Q: The target is the ribonuclease VapC, from the Terrabacteria group.

Target sequence: MIVTDASAVLDVLLHPSDVPALVERILTSGDAVAAPDLLDVEVLSVLRRWERRGEISARRGGQVLDDLQLLPIVRHPARPLVRAAWALRHTLTAYDAQYVALAKALSATLATTDGRMAKAARAAGVQAV

Starting nanobody, numbered sequentially: EVQLAESGGGLVEPGGSLRLSCAASGRTISDFTLGWGRQAPGKQRELVATILIRGGTLYVDSVKGRFTISRDNAKNTVYLQMNSLKPEDTAVYYCNAQGLDELGRIRQSWGQGTQVTVSS

Computed backbone of the complex, before any changes:
């Protein structure tokens, strides 16, 4: 079981050689990859920011969103995670804490390219890749 | 629903090549993520290559650099070029299509499969 954040899933879509464990898991077991519902909002936010900076075209951003919708990533609601995320508030933002809290709840490895998030996840007893 | 029909399997020597084709019907493939899975004897079926709606490709490490997935939306067909084949590649190969249903849920379709046997 792997929990992905926005950084890792964007690498699947744009730079898959950077996230080989997540690519392998997506291909070999569709139910083994999860994320909070927040994932879609965070990817949208990243793509909007990149477009405003001229780092991606509107057309390419839309293509990434189309592809994201068909990746076999199971979404989990945020509501059951709020108390676990609250417990992490001293080391993680609320939105990052949702990913770590979900990974803890599922006994999953966290896939992220964010080194600060990976370090905080490990401090909370979550394996990170 | 999309219907998928694979062809191009056969017996090949190690180091050889095969090209698999998958003809789709019932729906156009332009809105589907497409893939090839395989099922070896005694194993579960697993995807080995996927081509995204907009053309990005994903591969498992065991086939990366040897297999190439491609799609031709105008011909409603997806391909798998398999090079440098190994006995470990022996399996039934299945075409896969993933699309969204009317409720936004991912639905998969699989073909009936084509046998690839790498001798030795």

A: The structures and binding changes described here are all computed, and none is measured.

Q: What happens when the nanobody has Ile53 to Thr, Arg54 to Tyr and Ile106 to Val?

A: This mutant is a better predicted binder and becomes the running best. In CDR2, Thr53 gives up isoleucine's contact with the target's Leu70, but keeps the backbone hydrogen bond to Asp67 and adds another, as a hydroxyl beside a carboxylate can. Tyr54 trades arginine's salt bridge to the target's Asp66 for a hydrogen bond to the Leu13 backbone, lying against Leu13, Gln63 and Asp67. In CDR3, Val106 still meets Leu70. No single mutation can be credited.

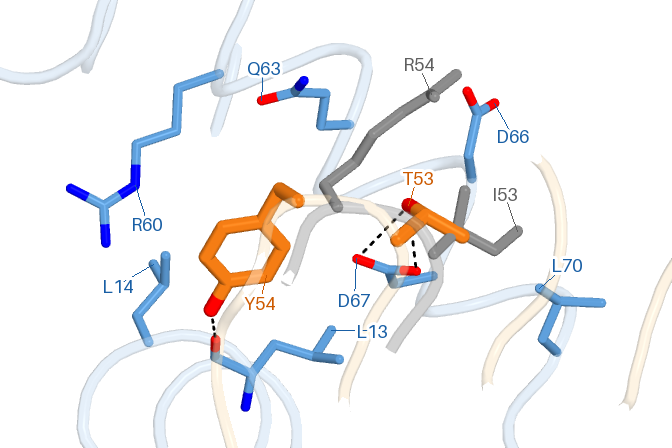
Arg54 to Tyr and Ile53 to Thr near the target's Leu13, Gln63, Asp66 and Asp67, with old side chains gray, new ones orange and target residues blue. Only one of the repeated predictions is pictured each time, with dashes for its possible hydrogen bonds; the description keeps to bonds found in a majority of the models.

Q: What about Gln98 to Val, in CDR3?

A: It is expected to help, and joins the running best. Glutamine only grazes the target's Leu70, whereas valine sits against it. A nonpolar side chain probably suits that greasy surface better than an amide.

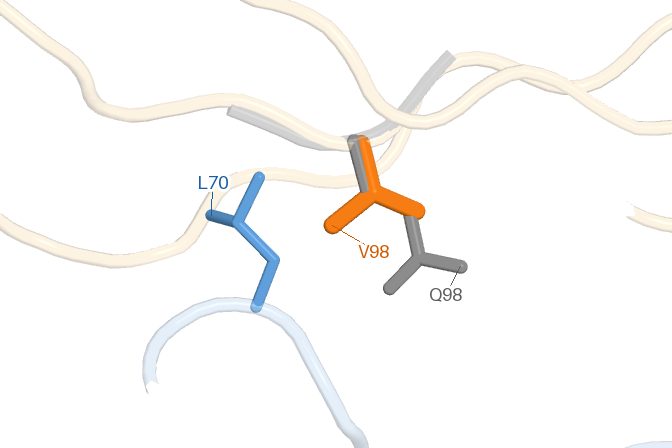
Gln98 to Val beside the target's Leu70.

Q: And Thr33 to Val with Gly56 to Thr?

A: The pair makes a better predicted binder, and both are carried forward. In CDR1, Val33 gives up threonine's hydrogen bond to the target's Asp67 and rests against Asp67 and Leu70. In CDR2, Thr56 reaches the target's Pro16, where glycine had no lasting contact. The binder's Tyr54 also gains Val64, while its Glu46 and Leu52 leave Thr28 and Asp67. Extra nonpolar contact may explain the gain.

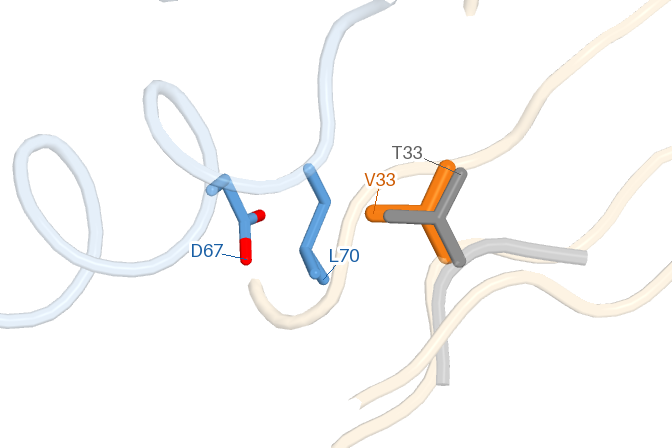
Thr33 to Val beside the target's Asp67 and Leu70.

Q: How do Thr56 to Val, Tyr59 to Leu and Gly99 to Asn fare?

A: Predicted binding is about the same, so the running best stands. Val56 meets the target's Pro16 as threonine does, suggesting the hydroxyl is dispensable. Binder positions 59 and 99 only skim the target, before and after.

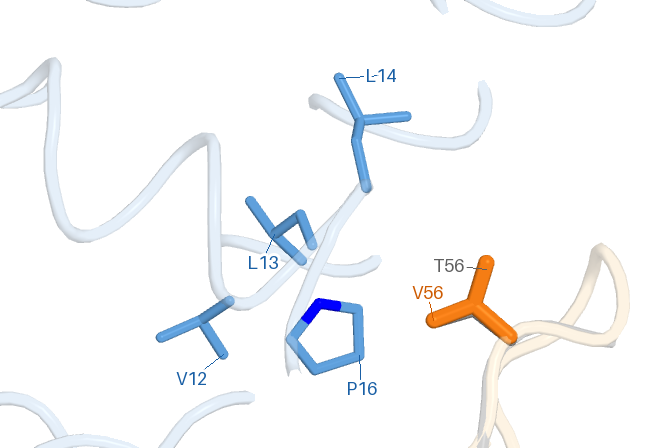
Thr56 to Val near the target's Leu13 and Pro16.

Q: What does Gln108 to Glu do?

A: It is expected to make little difference and is not kept. Neither side chain at this CDR3 position holds a contact with the target, although the binder's Leu100 slips off Gln69.

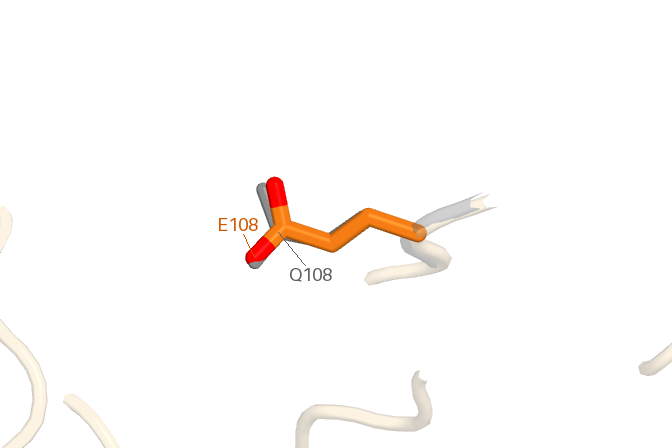
Gln108 to Glu, with no target residue close enough to draw.

Q: And Leu58 to Trp with Leu100 to Ile?

A: This is a much poorer predicted binder, and is set aside. In the running best, Leu58 nestles among the target's Val12, Pro16, Val23 and Leu27, while Leu100 touches Gln69 and Leu70. The mutant cannot be placed reliably, so its contacts are unknown. Tryptophan may be too large for the leucine's niche, but Ile100 could also contribute.

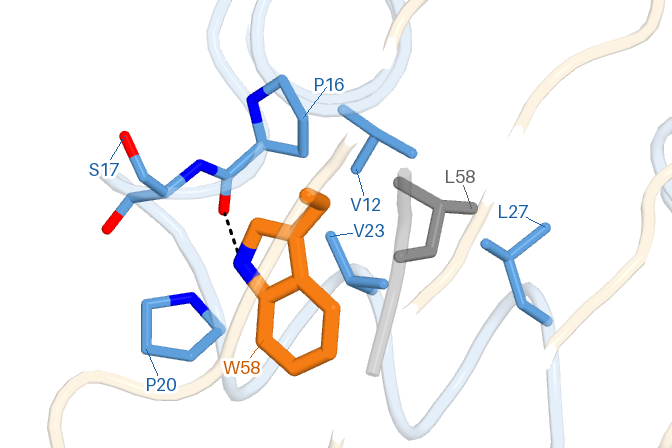
Leu58 to Trp among the target's Val12, Pro16, Val23 and Leu27.

Q: What about Thr50 to Asn, Tyr54 to Leu and Leu58 to Tyr?

A: Together they are expected to hurt badly, and none is kept. In CDR2, Asn50 loses threonine's faint touch on the target's Leu27. Leu54 covers much the same surface as tyrosine and gains a backbone hydrogen bond to Asp67, but loses the bond to Leu13. Tyr58 retains Val23 and Leu27 but leaves Val12 and Pro16, suggesting a ring fits this hydrophobic patch poorly.

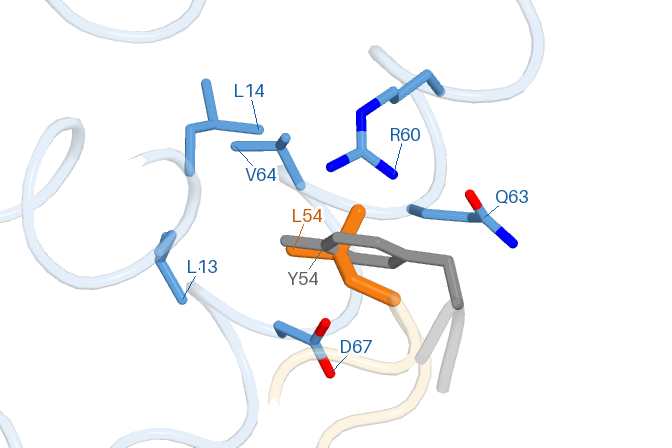
Tyr54 to Leu near the target's Leu13, Arg60, Gln63, Val64 and Asp67.

Q: Does Tyr59 to Trp change anything?

A: Predicted binding hardly moves, and tyrosine stays. The larger CDR2 ring still only brushes the target's Val23 and Leu27, and now Glu24.

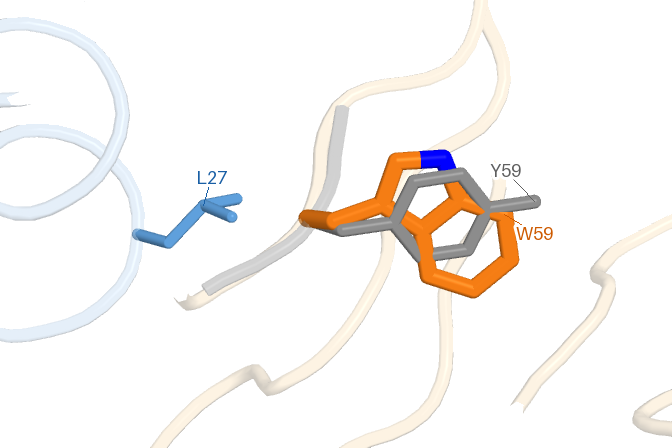
Tyr59 to Trp near the target's Leu27.

Q: And Tyr59 to Phe?

A: The expected effect is neutral, leaving the running best unchanged. Phenylalanine skims the target's Val23 and Leu27 just as tyrosine does, so the hydroxyl seems to matter little here.

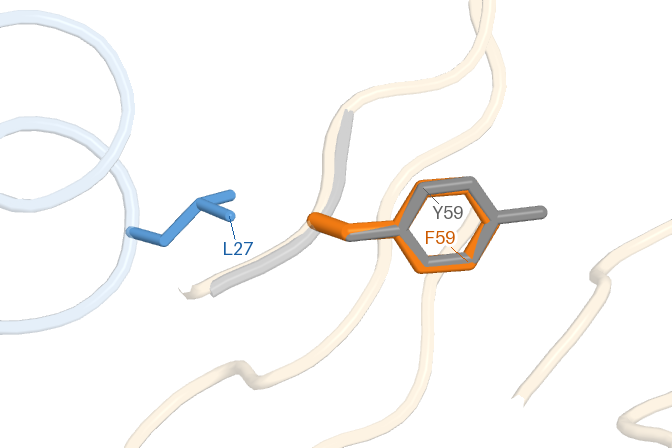
Tyr59 to Phe near the target's Leu27.

Q: How about Thr50 to Arg with Tyr54 to Phe?

A: The result is a poorer predicted binder, which is dropped. Arg50 makes fuller contact with the target's Leu27. Phe54 keeps Gln63 and Val64 and gains Leu14, but loses Arg60, Asp67 and the hydrogen bond to the Leu13 backbone. The missing hydroxyl is a plausible cause, though the arginine may share responsibility.

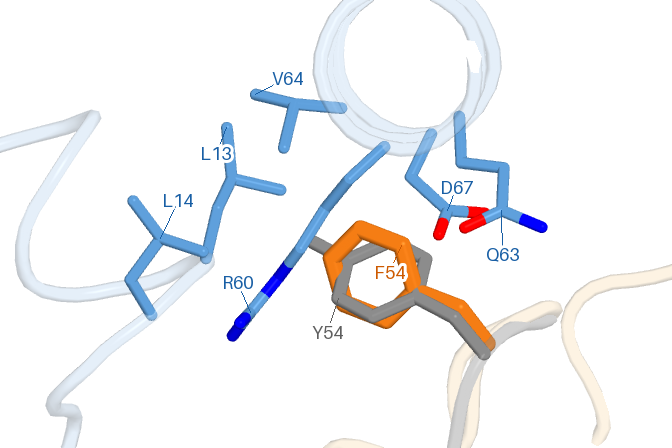
Tyr54 to Phe near the target's Leu13, Leu14, Gln63 and Val64.

Q: What follows from Thr53 to Asp?

A: It is expected to hurt greatly, so threonine stays. The backbone hydrogen bond to the target's Asp67 survives, but the additional one goes, and a negative charge now sits near Asp66 and Asp67. The binder's Tyr54 also loses its bond to Leu13. Repulsion probably unsettles the loop.

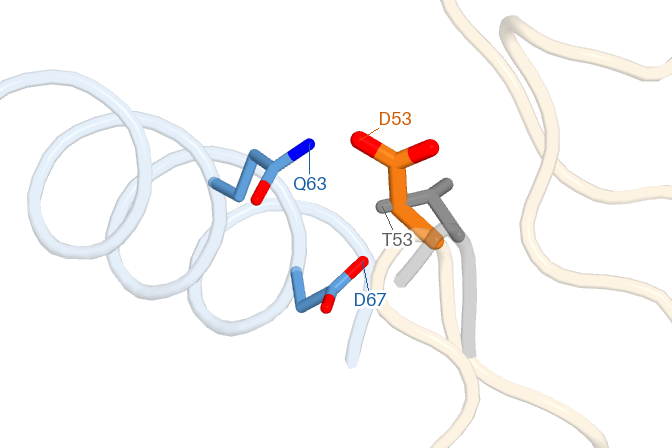
Thr53 to Asp near the target's Gln63 and Asp67.

Q: And Tyr54 to Arg, Thr56 to Arg and Tyr59 to Phe?

A: A far poorer predicted binder results, and the running best holds. No trustworthy arrangement emerges to show what replaces Tyr54's bond to the target's Leu13 or Thr56's contact with Pro16. Phe59 alone is neutral, so suspicion falls on the arginines, which might crowd the site or repel the target's Arg60.

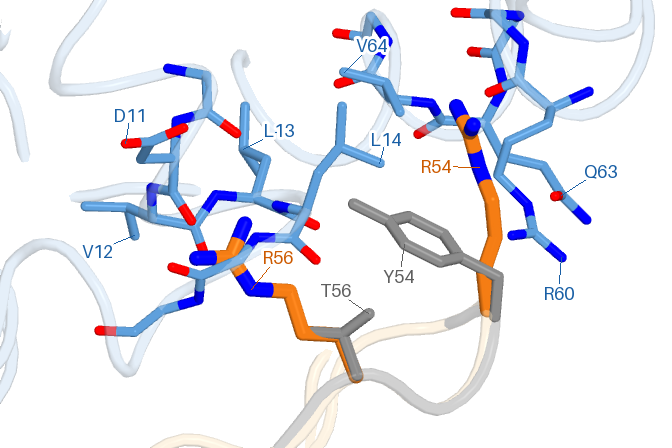
Tyr54 to Arg and Thr56 to Arg, laid onto the running best's pose near the target's Leu13, Pro16 and Arg60.

Q: What about Asp31 to Glu, Leu52 to Trp and Gly99 to Ala?

A: These are expected to hurt substantially and are not adopted. In CDR1, Glu31 loses aspartate's slight touch on the target's Leu70, which Ala99 grazes as glycine does. Trp52 extends beyond leucine's contact with Leu13 to Asp67, Leu70 and Leu71. However, the binder's Val33, Thr53 and Tyr54 all stop resting against Asp67, so the big ring may displace useful neighbors.

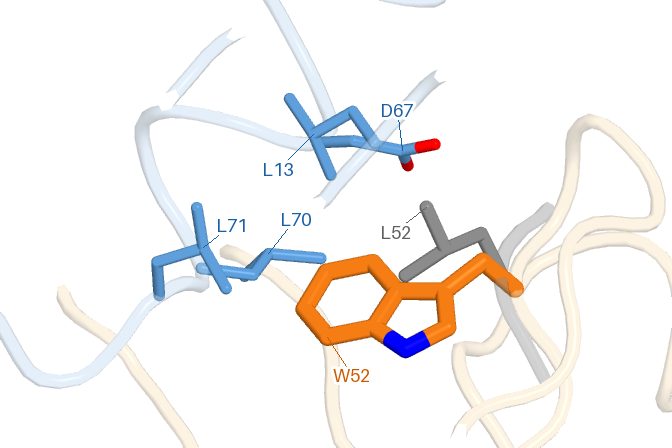
Leu52 to Trp among the target's Leu13, Asp67, Leu70 and Leu71.

Q: And Leu52 to Glu, Leu58 to Tyr and Gly99 to Ser?

A: This mutant is a much poorer predicted binder and is discarded. Its position on the target is too uncertain to read contacts from. Glu52 could bring an unwelcome charge between the target's Leu13 and Asp67, and Tyr58 may misfit leucine's niche, but neither is tested alone.

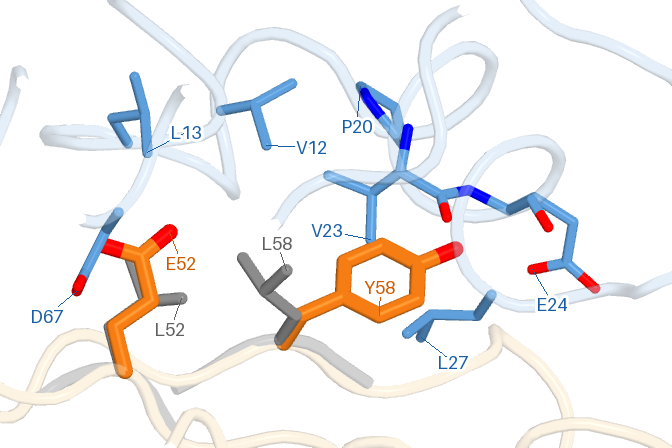
Leu58 to Tyr and Leu52 to Glu, laid onto the running best's pose near the target's Leu13, Val23, Leu27 and Asp67.

Q: What do Thr50 to Val, Thr56 to Asp and Val98 to Trp do?

A: They are expected to hurt considerably, leaving the running best in place. Val50 settles against the target's Leu27, Asp56 exchanges Pro16 for a salt bridge with Arg60, and Trp98 leaves Leu70 for Pro72. The new contacts apparently do not repay the lost nonpolar ones.

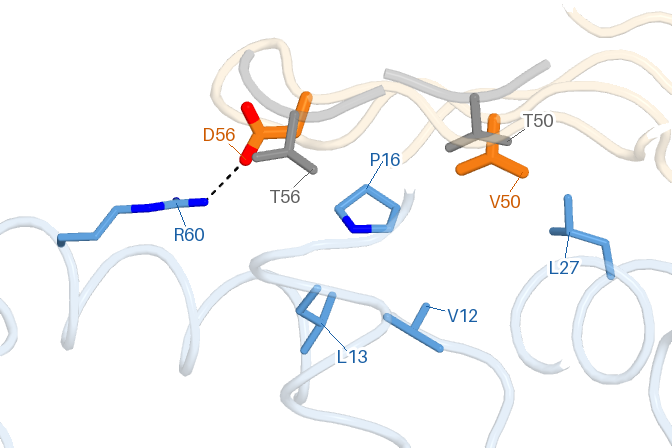
Thr56 to Asp and Thr50 to Val near the target's Pro16, Leu27 and Arg60.

Q: Which design is best overall?

A: The one with Val33, Thr53, Tyr54, Thr56, Val98 and Val106. It is a far better predicted binder than the start, with a confidently modelled interface.

Its sequence: EVQLAESGGGLVEPGGSLRLSCAASGRTISDFVLGWGRQAPGKQRELVATILTYGTTLYVDSVKGRFTISRDNAKNTVYLQMNSLKPEDTAVYYCNAVGLDELGRVRQSWGQGTQVTVSS

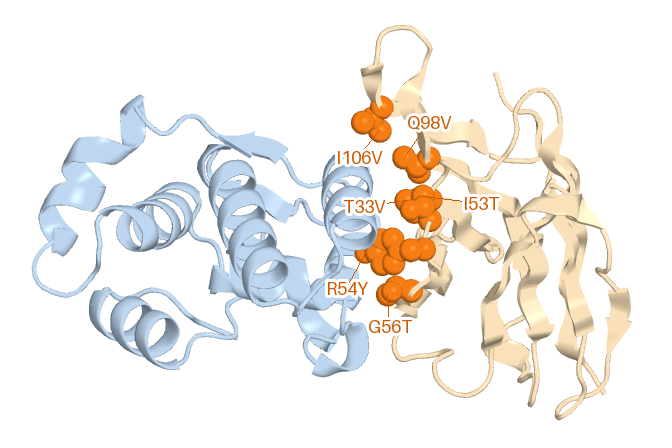
The final complex, with the target pale blue, the binder pale orange and side chains that differ from the start as orange spheres.

Q: What does this target want from a binder?

A: The predictions favor compact nonpolar side chains at binder positions 33, 98, 100 and 106, around the target's Leu70. They favor leucine at 52 against Leu13, leucine at 58 among Val12, Pro16, Val23 and Leu27, and threonine or valine at 56 against Pro16. The framework's Leu47 and Val60 also cover the target's Leu27. For hydrogen bonds, they favor Thr53 to the target's Asp67 and Tyr54 to its Leu13 backbone. Binder positions 59 and 108 tolerate the changes tried.

The clearest thing to avoid is negative charge at 53, beside the target's aspartates. Large rings at 52, 58 or 98, charges at 52 or 56, and replacing Tyr54 also look unfavorable, though that evidence comes from combined mutations.